User: The target is the exonuclease domain-containing protein from Rhizoctonia solani.
Target sequence: MHPYSAASTSLIPSKTPLAVPPKYYSPERYRGLSCLAVGAGAGGSVNMLAKVIIVDYWGNAMLDTFVRPTEPVIDYRTAQTKITDEDLDGPQALPFAIVQARVIELISGYIIIGHSLWNDLSVLGIG
Starting binder: MIKALAKFFKEALKSMSDEDESVLYWIEKFDDLLQLLSDGHNDIEDLKKLMKFFREFMDYVEENK
Every structure and outcome discussed here is computed, with no laboratory measurement behind it. Round one edits L5D, K14M, F54L and R55Y together. In the binder's first helix, Leu5 sits against the target's Ile113 and pairs backbone to backbone with its Ile112, while Lys14 has no steady contact. In the third helix, Phe54 covers the target's Tyr30, Tyr57 and Ile113, and Arg55 lies on Tyr57 and Trp58 and hydrogen-bonds to their backbone. Could these edits give the binder a tighter hold on the target?

Reply: No, a looser hold is predicted, so the starting design stays the baseline. Asp5 turns to the target's His115, Ser116 and Leu117, Leu54 keeps only Ile113, and Tyr55 keeps Tyr57 but loses the hydrogen bonds. Less aromatic cover and fewer polar links may both contribute; the edits can't be separated.

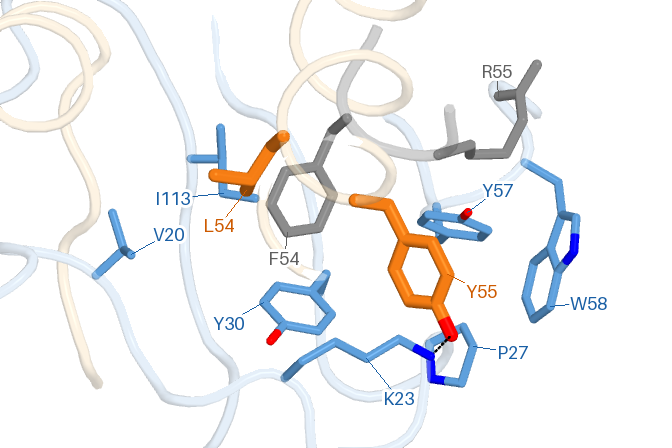
F54L and R55Y near the target's Tyr30, Tyr57, Trp58 and Ile113, with old side chains gray, new ones orange and target residues blue. Each close-up shows one of several predicted models, with close polar atoms joined by dashes; some don't hold up in repeat predictions, and the text doesn't count them.

User: Round two takes the same baseline and edits I2S, E11D, D18M and L50Q. Ile2, in the short first strand, rests on the target's Ile107 and Ile112. Leu50, in the third helix, sits against Ile113 and Gly114. Glu11 and Asp18 touch nothing steadily. Should this set be avoided?

Reply: Yes, binding is predicted to drop, and the baseline holds. Ser2 has no steady contact and Gln50 only grazes the target's His115. Small or polar side chains probably make poor substitutes for greasy ones beside those isoleucines.

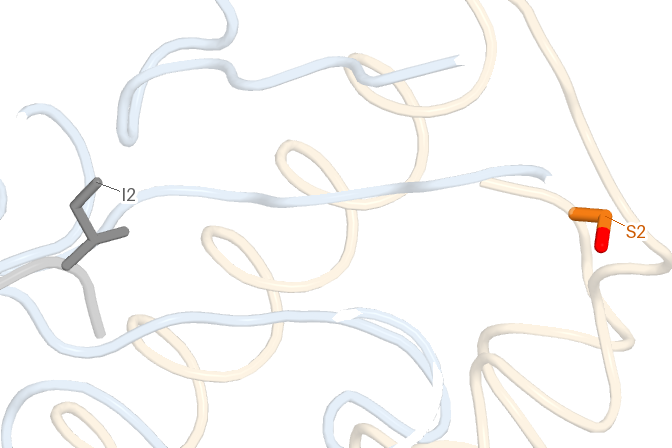
I2S, with the old binder laid onto the new pose and no target residue close enough to be drawn.

User: Round three edits L5E, I44V and L50N. Leu5 and Leu50 have the contacts already described, and Ile44, at the start of the third helix, sits against the target's Ile53, Val55 and Ala61. Explain how this changes binding to the target.

Reply: It is predicted to erode binding, so nothing carries forward. Glu5 merely brushes the target's Tyr24, Asn50 brushes Ile113, and Val44 keeps only Ile53. The likely problem is polar groups replacing greasy ones, with the shorter valine perhaps adding to it.

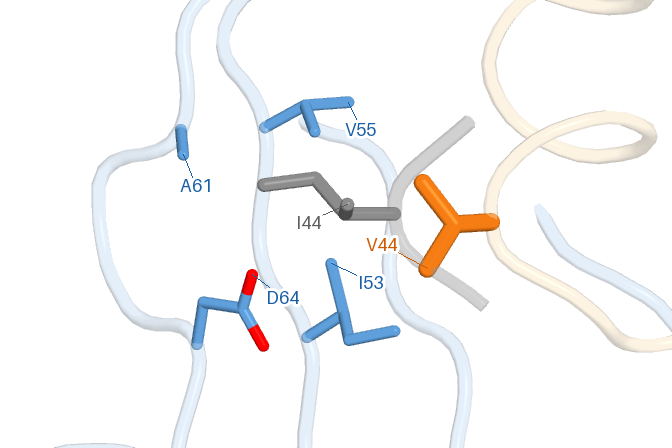
I44V near the target's Ile53, Val55, Ala61 and Asp64.

User: Round four edits E11V, L34F, I44H and M51I. Leu34, in the second helix, touches the target's His115; Ile44 is as before; Met51, in the third helix, spans Gly32, Val55, Tyr57 and Ile113. Glu11 is idle. Does this make the binder–target association less stable?

Reply: Yes, the association is predicted to become much less stable, and the baseline is kept. The model no longer settles on a trustworthy placement for the binder, so there are no new contacts to read. Polar His44 facing a greasy patch is one plausible culprit, but the set can't be untangled.

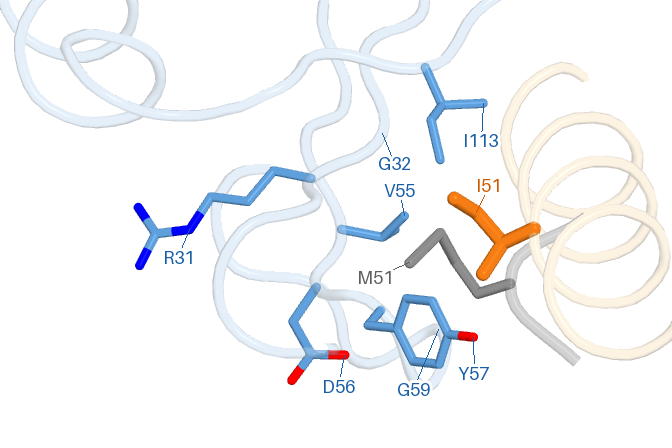
M51I near the target's Gly32, Val55, Tyr57 and Ile113.

User: Round five edits A6T, M16Q, L50R and R55V. Ala6 and Met16 have no steady contact. Leu50 sits on the target's Ile113 and Gly114, and Arg55 holds Tyr57 and Trp58. Could this give the binder a tighter hold?

Reply: No, a far looser hold is predicted, and the baseline is unchanged. Again the binder's placement is unreliable, so contacts can't be compared. The set puts a charge at 50, among greasy residues, and removes one at 55, where it had polar partners; either could hurt.

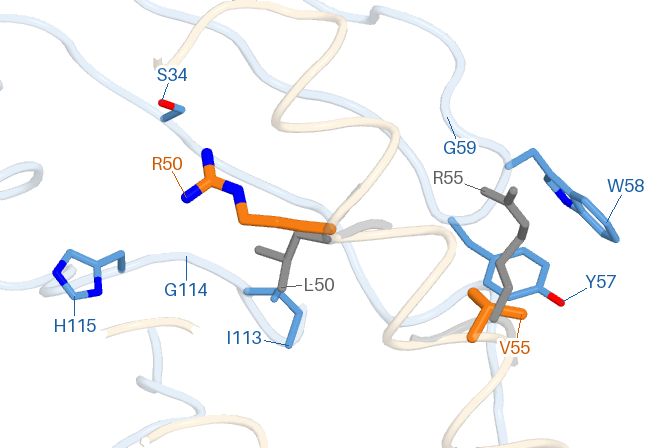
R55V and L50R near the target's Tyr57, Trp58, Ile113 and Gly114.

User: Round six edits E11I, D18N, L47F and R55K. Leu47, in the third helix, nestles against the target's Gly32, Leu33, Ser34, Ile53 and Val55. Arg55 is as before, and Glu11 and Asp18 are idle. Should these edits be avoided?

Reply: Yes, binding is predicted to drop sharply, and the baseline stands. No dependable placement emerges here either. Phenylalanine may be too bulky for the space leucine fills at 47, though R55K could share the blame.

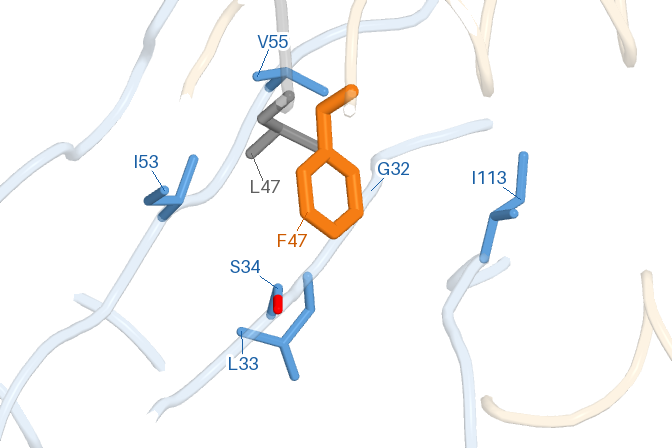
L47F near the target's Gly32, Leu33, Ser34, Ile53 and Val55.

User: Round seven edits K3I, A4Q, L47A and L50M. In the first strand, Lys3 grazes the target's Ile112, and Ala4 grazes Ile112 and Leu117. Leu47 and Leu50 have their usual contacts. Explain how this changes binding.

Reply: It is predicted to boost binding by a large margin, so all four edits enter the baseline. Ile3 now sits against the target's Ile111 and Ile113, and its backbone pairs with Ile112 and Gly114. Gln4 hydrogen-bonds to the backbone of Leu117, and Met50 adds Gly32 to its contacts. Ala47 keeps only Val55. Trading a charged lysine for a greasy side chain plausibly suits this isoleucine-rich strand, but the edits came together.

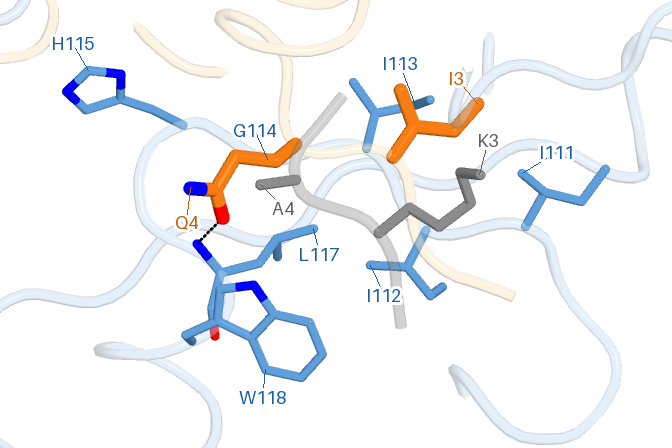
K3I and A4Q near the target's Ile111, Ile112, Ile113, Gly114 and Leu117, with the old binder laid onto the new pose.

User: Round eight starts from that new baseline and edits F8W, L34M, Q35K and M50L. Phe8, in the first helix, rests on the target's Val20. Leu34 now only grazes His115, Gln35 is idle, and Met50 touches Gly32, Ile113 and Gly114. Does this make the association less stable?

Reply: No, stability is predicted to be about the same, so the baseline stays. Trp8 moves to the target's Pro22, Met34 gains a firmer contact with His115, and Leu50 keeps only Gly114. Small gains and losses may simply offset each other.

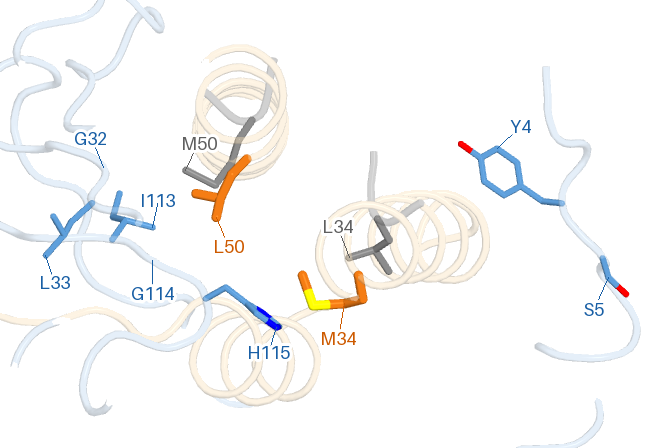
M50L and L34M near the target's Gly32, Ile113, Gly114 and His115.

User: Round nine edits S38N, N42D and I44L. Ser38, in the second helix, grazes the target's His115; Asn42, in the loop before the third helix, has no steady contact; Ile44 now touches only Ala61. Could this give the binder a tighter hold?

Reply: No, the hold is predicted to stay similar, and nothing is carried forward. Asn38 gains a hydrogen bond to the target's His115, Leu44 shifts to Ile53, and Asp42 stays idle. The extra polar link doesn't show up as a benefit, and the contacts don't say why.

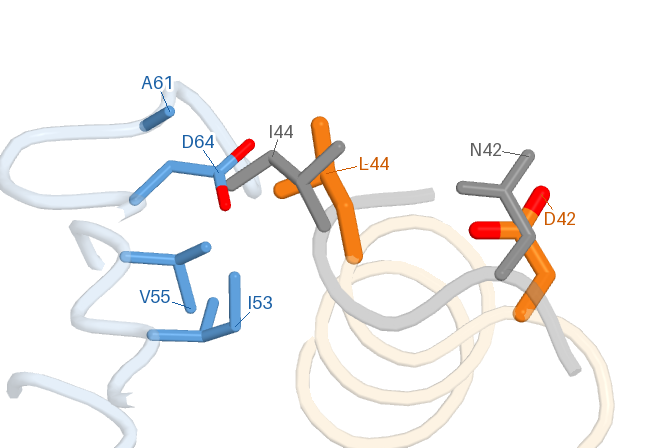
I44L and N42D near the target's Ile53, Val55, Ala61 and Asp64.

User: Round ten edits I2L, K7P and I44L. Ile2 currently sits on the target's Leu117 and Trp118, Lys7 in the first helix is idle, and Ile44 touches Ala61. Should these edits be avoided?

Reply: No, the set is predicted to boost binding by a plain margin, and it becomes the baseline. Leu2 now reaches the target's Ile112, Leu117 and Leu121, and Leu44 stays on Ala61. Pro7 touches nothing, but Leu5 regains Ile113 and Met1 pairs its backbone with Tyr110. Leucine's shape may suit the greasy patch better at position 2, though K7P isn't ruled out as a contributor.

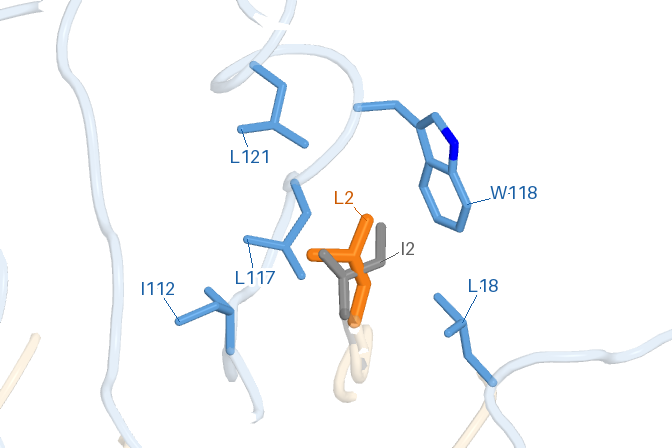
I2L near the target's Ile112, Leu117, Trp118 and Leu121.

User: Round eleven edits P7A, E11Q, L37P and F54V. Pro7 is idle, Glu11 now rests on the target's Ala19, Leu37 in the second helix touches His115, and Phe54 covers Tyr30, Tyr57 and Ile113. Explain how this changes binding.

Reply: It is predicted to erode binding badly, so the baseline is kept. Gln11 and Pro37 lose their contacts, and Val54 keeps only the target's Ile113. Asp43 does gain a salt bridge with Lys51. Proline tends to disrupt a helix, which may matter at 37, while valine is too small to replace Phe54's cover.

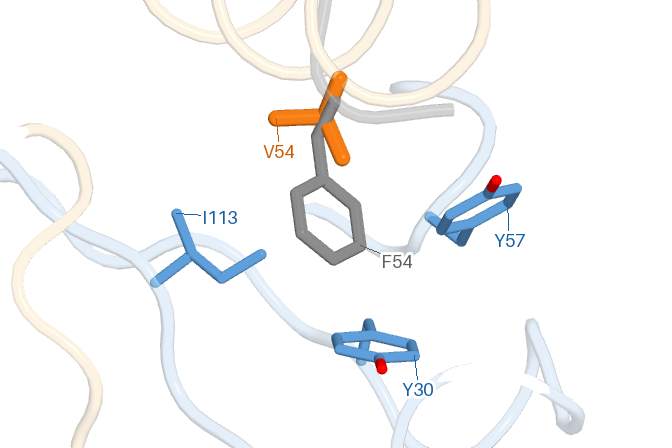
F54V near the target's Tyr30, Tyr57 and Ile113.

User: Round twelve edits P7T, F8L, G40R and R55K. Phe8 sits on the target's Val20 and Pro21. Gly40, in a loop, grazes Leu36, Gln80 and Thr81. Arg55 hydrogen-bonds to the backbone of Tyr57 and lies on Tyr57 and Trp58. Pro7 is idle. Does this make the association less stable?

Reply: Yes, the association is predicted to become far less stable, and the baseline remains. Leu8 loses its contacts, Arg40 gains the target's Leu36, and Lys55 keeps Tyr57 but not the hydrogen bond or Trp58. Lysine is also positively charged, so charge alone probably isn't what Arg55 supplies.

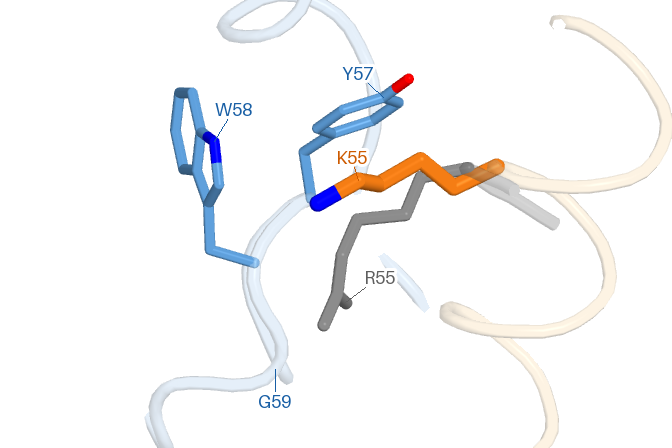
R55K near the target's Tyr57, Trp58 and Gly59.

User: Round thirteen edits E11S, A12L, L24H and M51F. Glu11 rests on the target's Ala19, and Met51 spans Arg31, Gly32, Val55, Tyr57 and Ile113. Ala12 and Leu24 are idle. Could this give the binder a tighter hold?

Reply: No, a far looser hold is predicted, and the baseline stays. Phe51 actually adds the target's Tyr30 and Asp56, but Met50 loses Gly32, Phe54 loses Tyr57 and Arg55 loses Trp58. The bulkier ring may be crowding its neighbors.

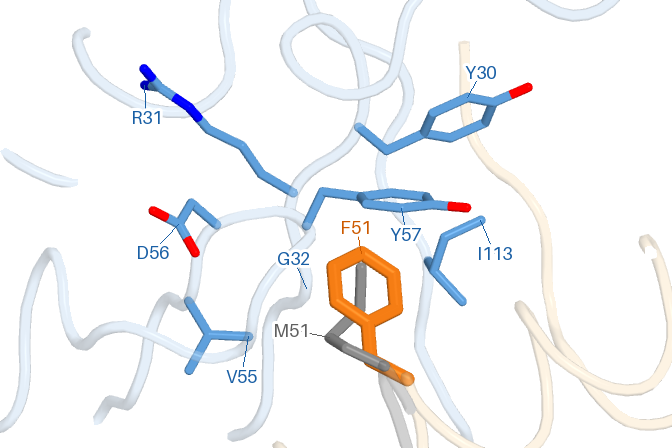
M51F near the target's Tyr30, Arg31, Gly32, Val55, Asp56, Tyr57 and Ile113.

User: Round fourteen edits L5Y, K14V, L37F and L44F. Leu5 sits on the target's Ile113 and pairs its backbone with Gly114, Lys14 grazes Ser8, Leu37 touches His115 and Leu44 touches Ala61. Should these edits be avoided?

Reply: Yes, binding is predicted to drop sharply, leaving the baseline as it is. Tyr5 keeps the backbone pairing but loses Ile113. Phe37 keeps His115, and Phe44 gains Ile53 and Val55. Asn42 loses its hydrogen bond to the target's Cys35 backbone. These contacts don't fully explain so large a drop.

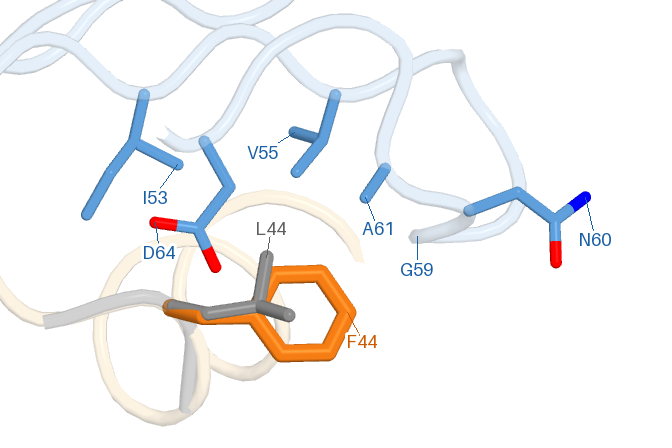
L44F near the target's Ile53, Val55 and Ala61, with the old binder laid onto the new pose.

User: Round fifteen edits F8W, N42D, A47L and F54Y. Phe8 and Phe54 have their usual contacts. Asn42 now hydrogen-bonds to the target's Ser34 and to the backbone of Cys35, and sits on Leu36. Ala47 touches Val55. Explain how this changes binding.

Reply: It is predicted to leave binding about as is, so the baseline holds. Leu47 recovers the target's Gly32, Leu33, Ser34 and Ile53, and Tyr54 keeps all of Phe54's contacts. Trp8 and Asp42 lose theirs, while Asp43 forms a salt bridge with Lys51. Gains and losses plausibly cancel.

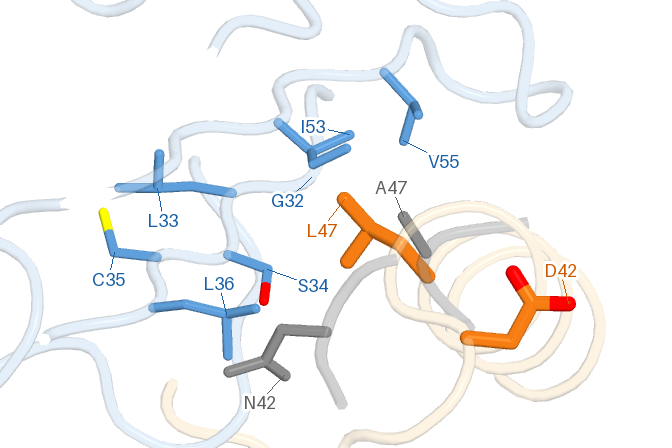
A47L and N42D near the target's Gly32, Leu33, Ser34, Cys35, Leu36, Ile53 and Val55.

User: Round sixteen edits L5Q, P7L and E11Q. Leu5 sits on the target's Ile113 with its backbone paired to Gly114, Glu11 rests on Ala19, and Pro7 is idle. Does this make the association less stable?

Reply: Yes, the association is predicted to become far less stable, and the baseline is retained. Gln5 touches the target's Ile111 but loses both earlier links, Gln11 touches nothing, and Met1 loses its backbone pairing with Tyr110 and Ile112. A polar side chain at 5 probably suits this greasy strand poorly.

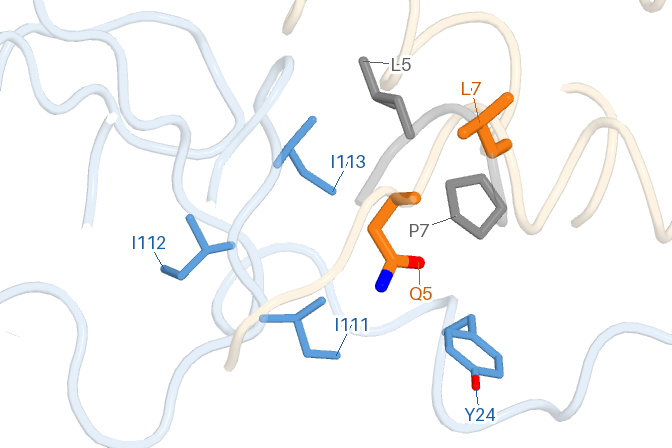
L5Q and P7L near the target's Tyr24, Ile111, Ile112 and Ile113, with the old binder laid onto the new pose.

User: Round seventeen edits Q4D, F8W, N42D and M50L. Gln4 hydrogen-bonds to the backbone of the target's Leu117 and touches Trp118. Phe8, Asn42 and Met50 are as in the baseline. Could this give the binder a tighter hold?

Reply: No, a looser hold is predicted, and the baseline stays. Asp4 switches to the target's Ser116, Trp8 to Ala19, and Asp42 loses its contacts. Leu50 gains His115 but gives up Gly32. The lost polar links of Asn42 may matter, though no single edit is isolated.

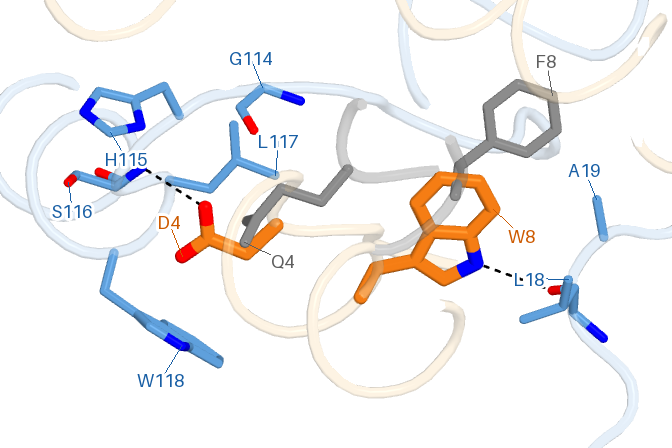
Q4D and F8W near the target's Ala19, Ser116, Leu117 and Trp118.

User: Round eighteen edits F8W, D18V, N42D and M50L, with Gln4 left alone. Asp18 is idle; the other three have their baseline contacts. Should these edits be avoided?

Reply: Yes, binding is predicted to drop, and the baseline is unchanged. Trp8 keeps only the target's Pro21, Asp42 touches nothing, and Leu50 again swaps Gly32 for His115. Asp43's salt bridge with Lys51 doesn't rescue the set. As the drop recurs without Q4D, the three shared edits are plausible suspects as a group.

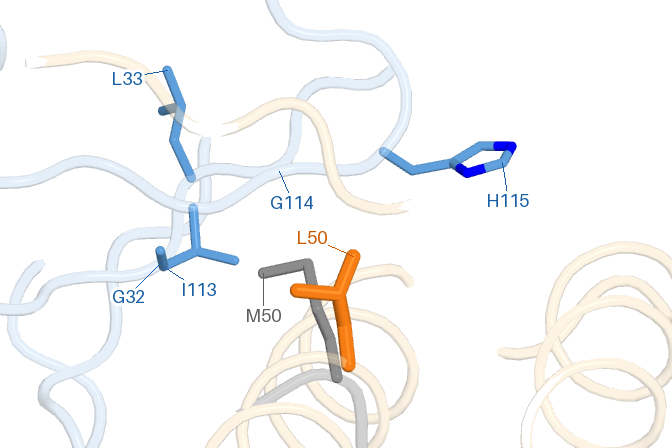
M50L near the target's Gly32, Ile113, Gly114 and His115.

User: Which design is best overall?

Reply: The one from round ten, predicted to be far better than the start. It carries I2L, K3I, A4Q, K7P, I44L, L47A and L50M.
Best design: MLIQLAPFFKEALKSMSDEDESVLYWIEKFDDLLQLLSDGHNDLEDAKKMMKFFREFMDYVEENK

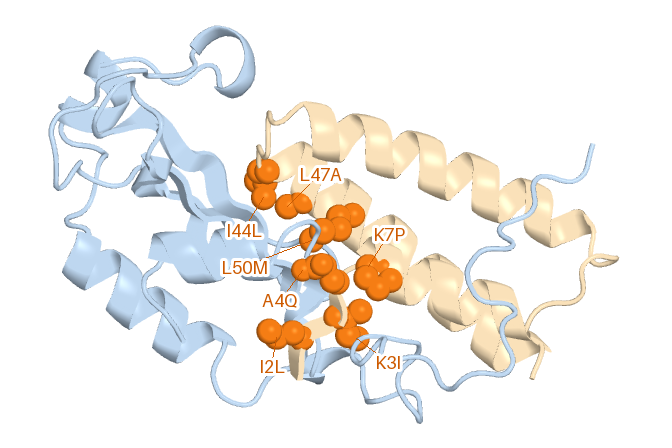
The whole complex, with the target pale blue, the binder pale orange and the side chains that differ from the start shown as orange spheres.

User: What does this target want from a binder?

Reply: The predictions favor a greasy first strand laid along the target's Ile111 to Gly114: leucine at 2, isoleucine at 3, and leucine at 5, where every set with a polar or charged residue or tyrosine fell. Gln4 adds a polar link to Leu117's backbone.

In the third helix, they favor methionine at 50 and 51, an aromatic at 54 (tyrosine appears tolerated) and arginine at 55, where tyrosine, valine and lysine all came with losses. Position 47 seems to accept alanine or leucine, but the set with phenylalanine failed. Position 44 suits leucine; sets with valine, histidine or phenylalanine there fell.

Around the edges, Phe8, Leu37 and Asn42 look worth keeping, with less certainty: F8W and N42D also appear in neutral sets. Above all, avoid polar or charged side chains against the isoleucines, and proline within the second helix. Most edits were tested in groups, so these are leanings, not proven rules.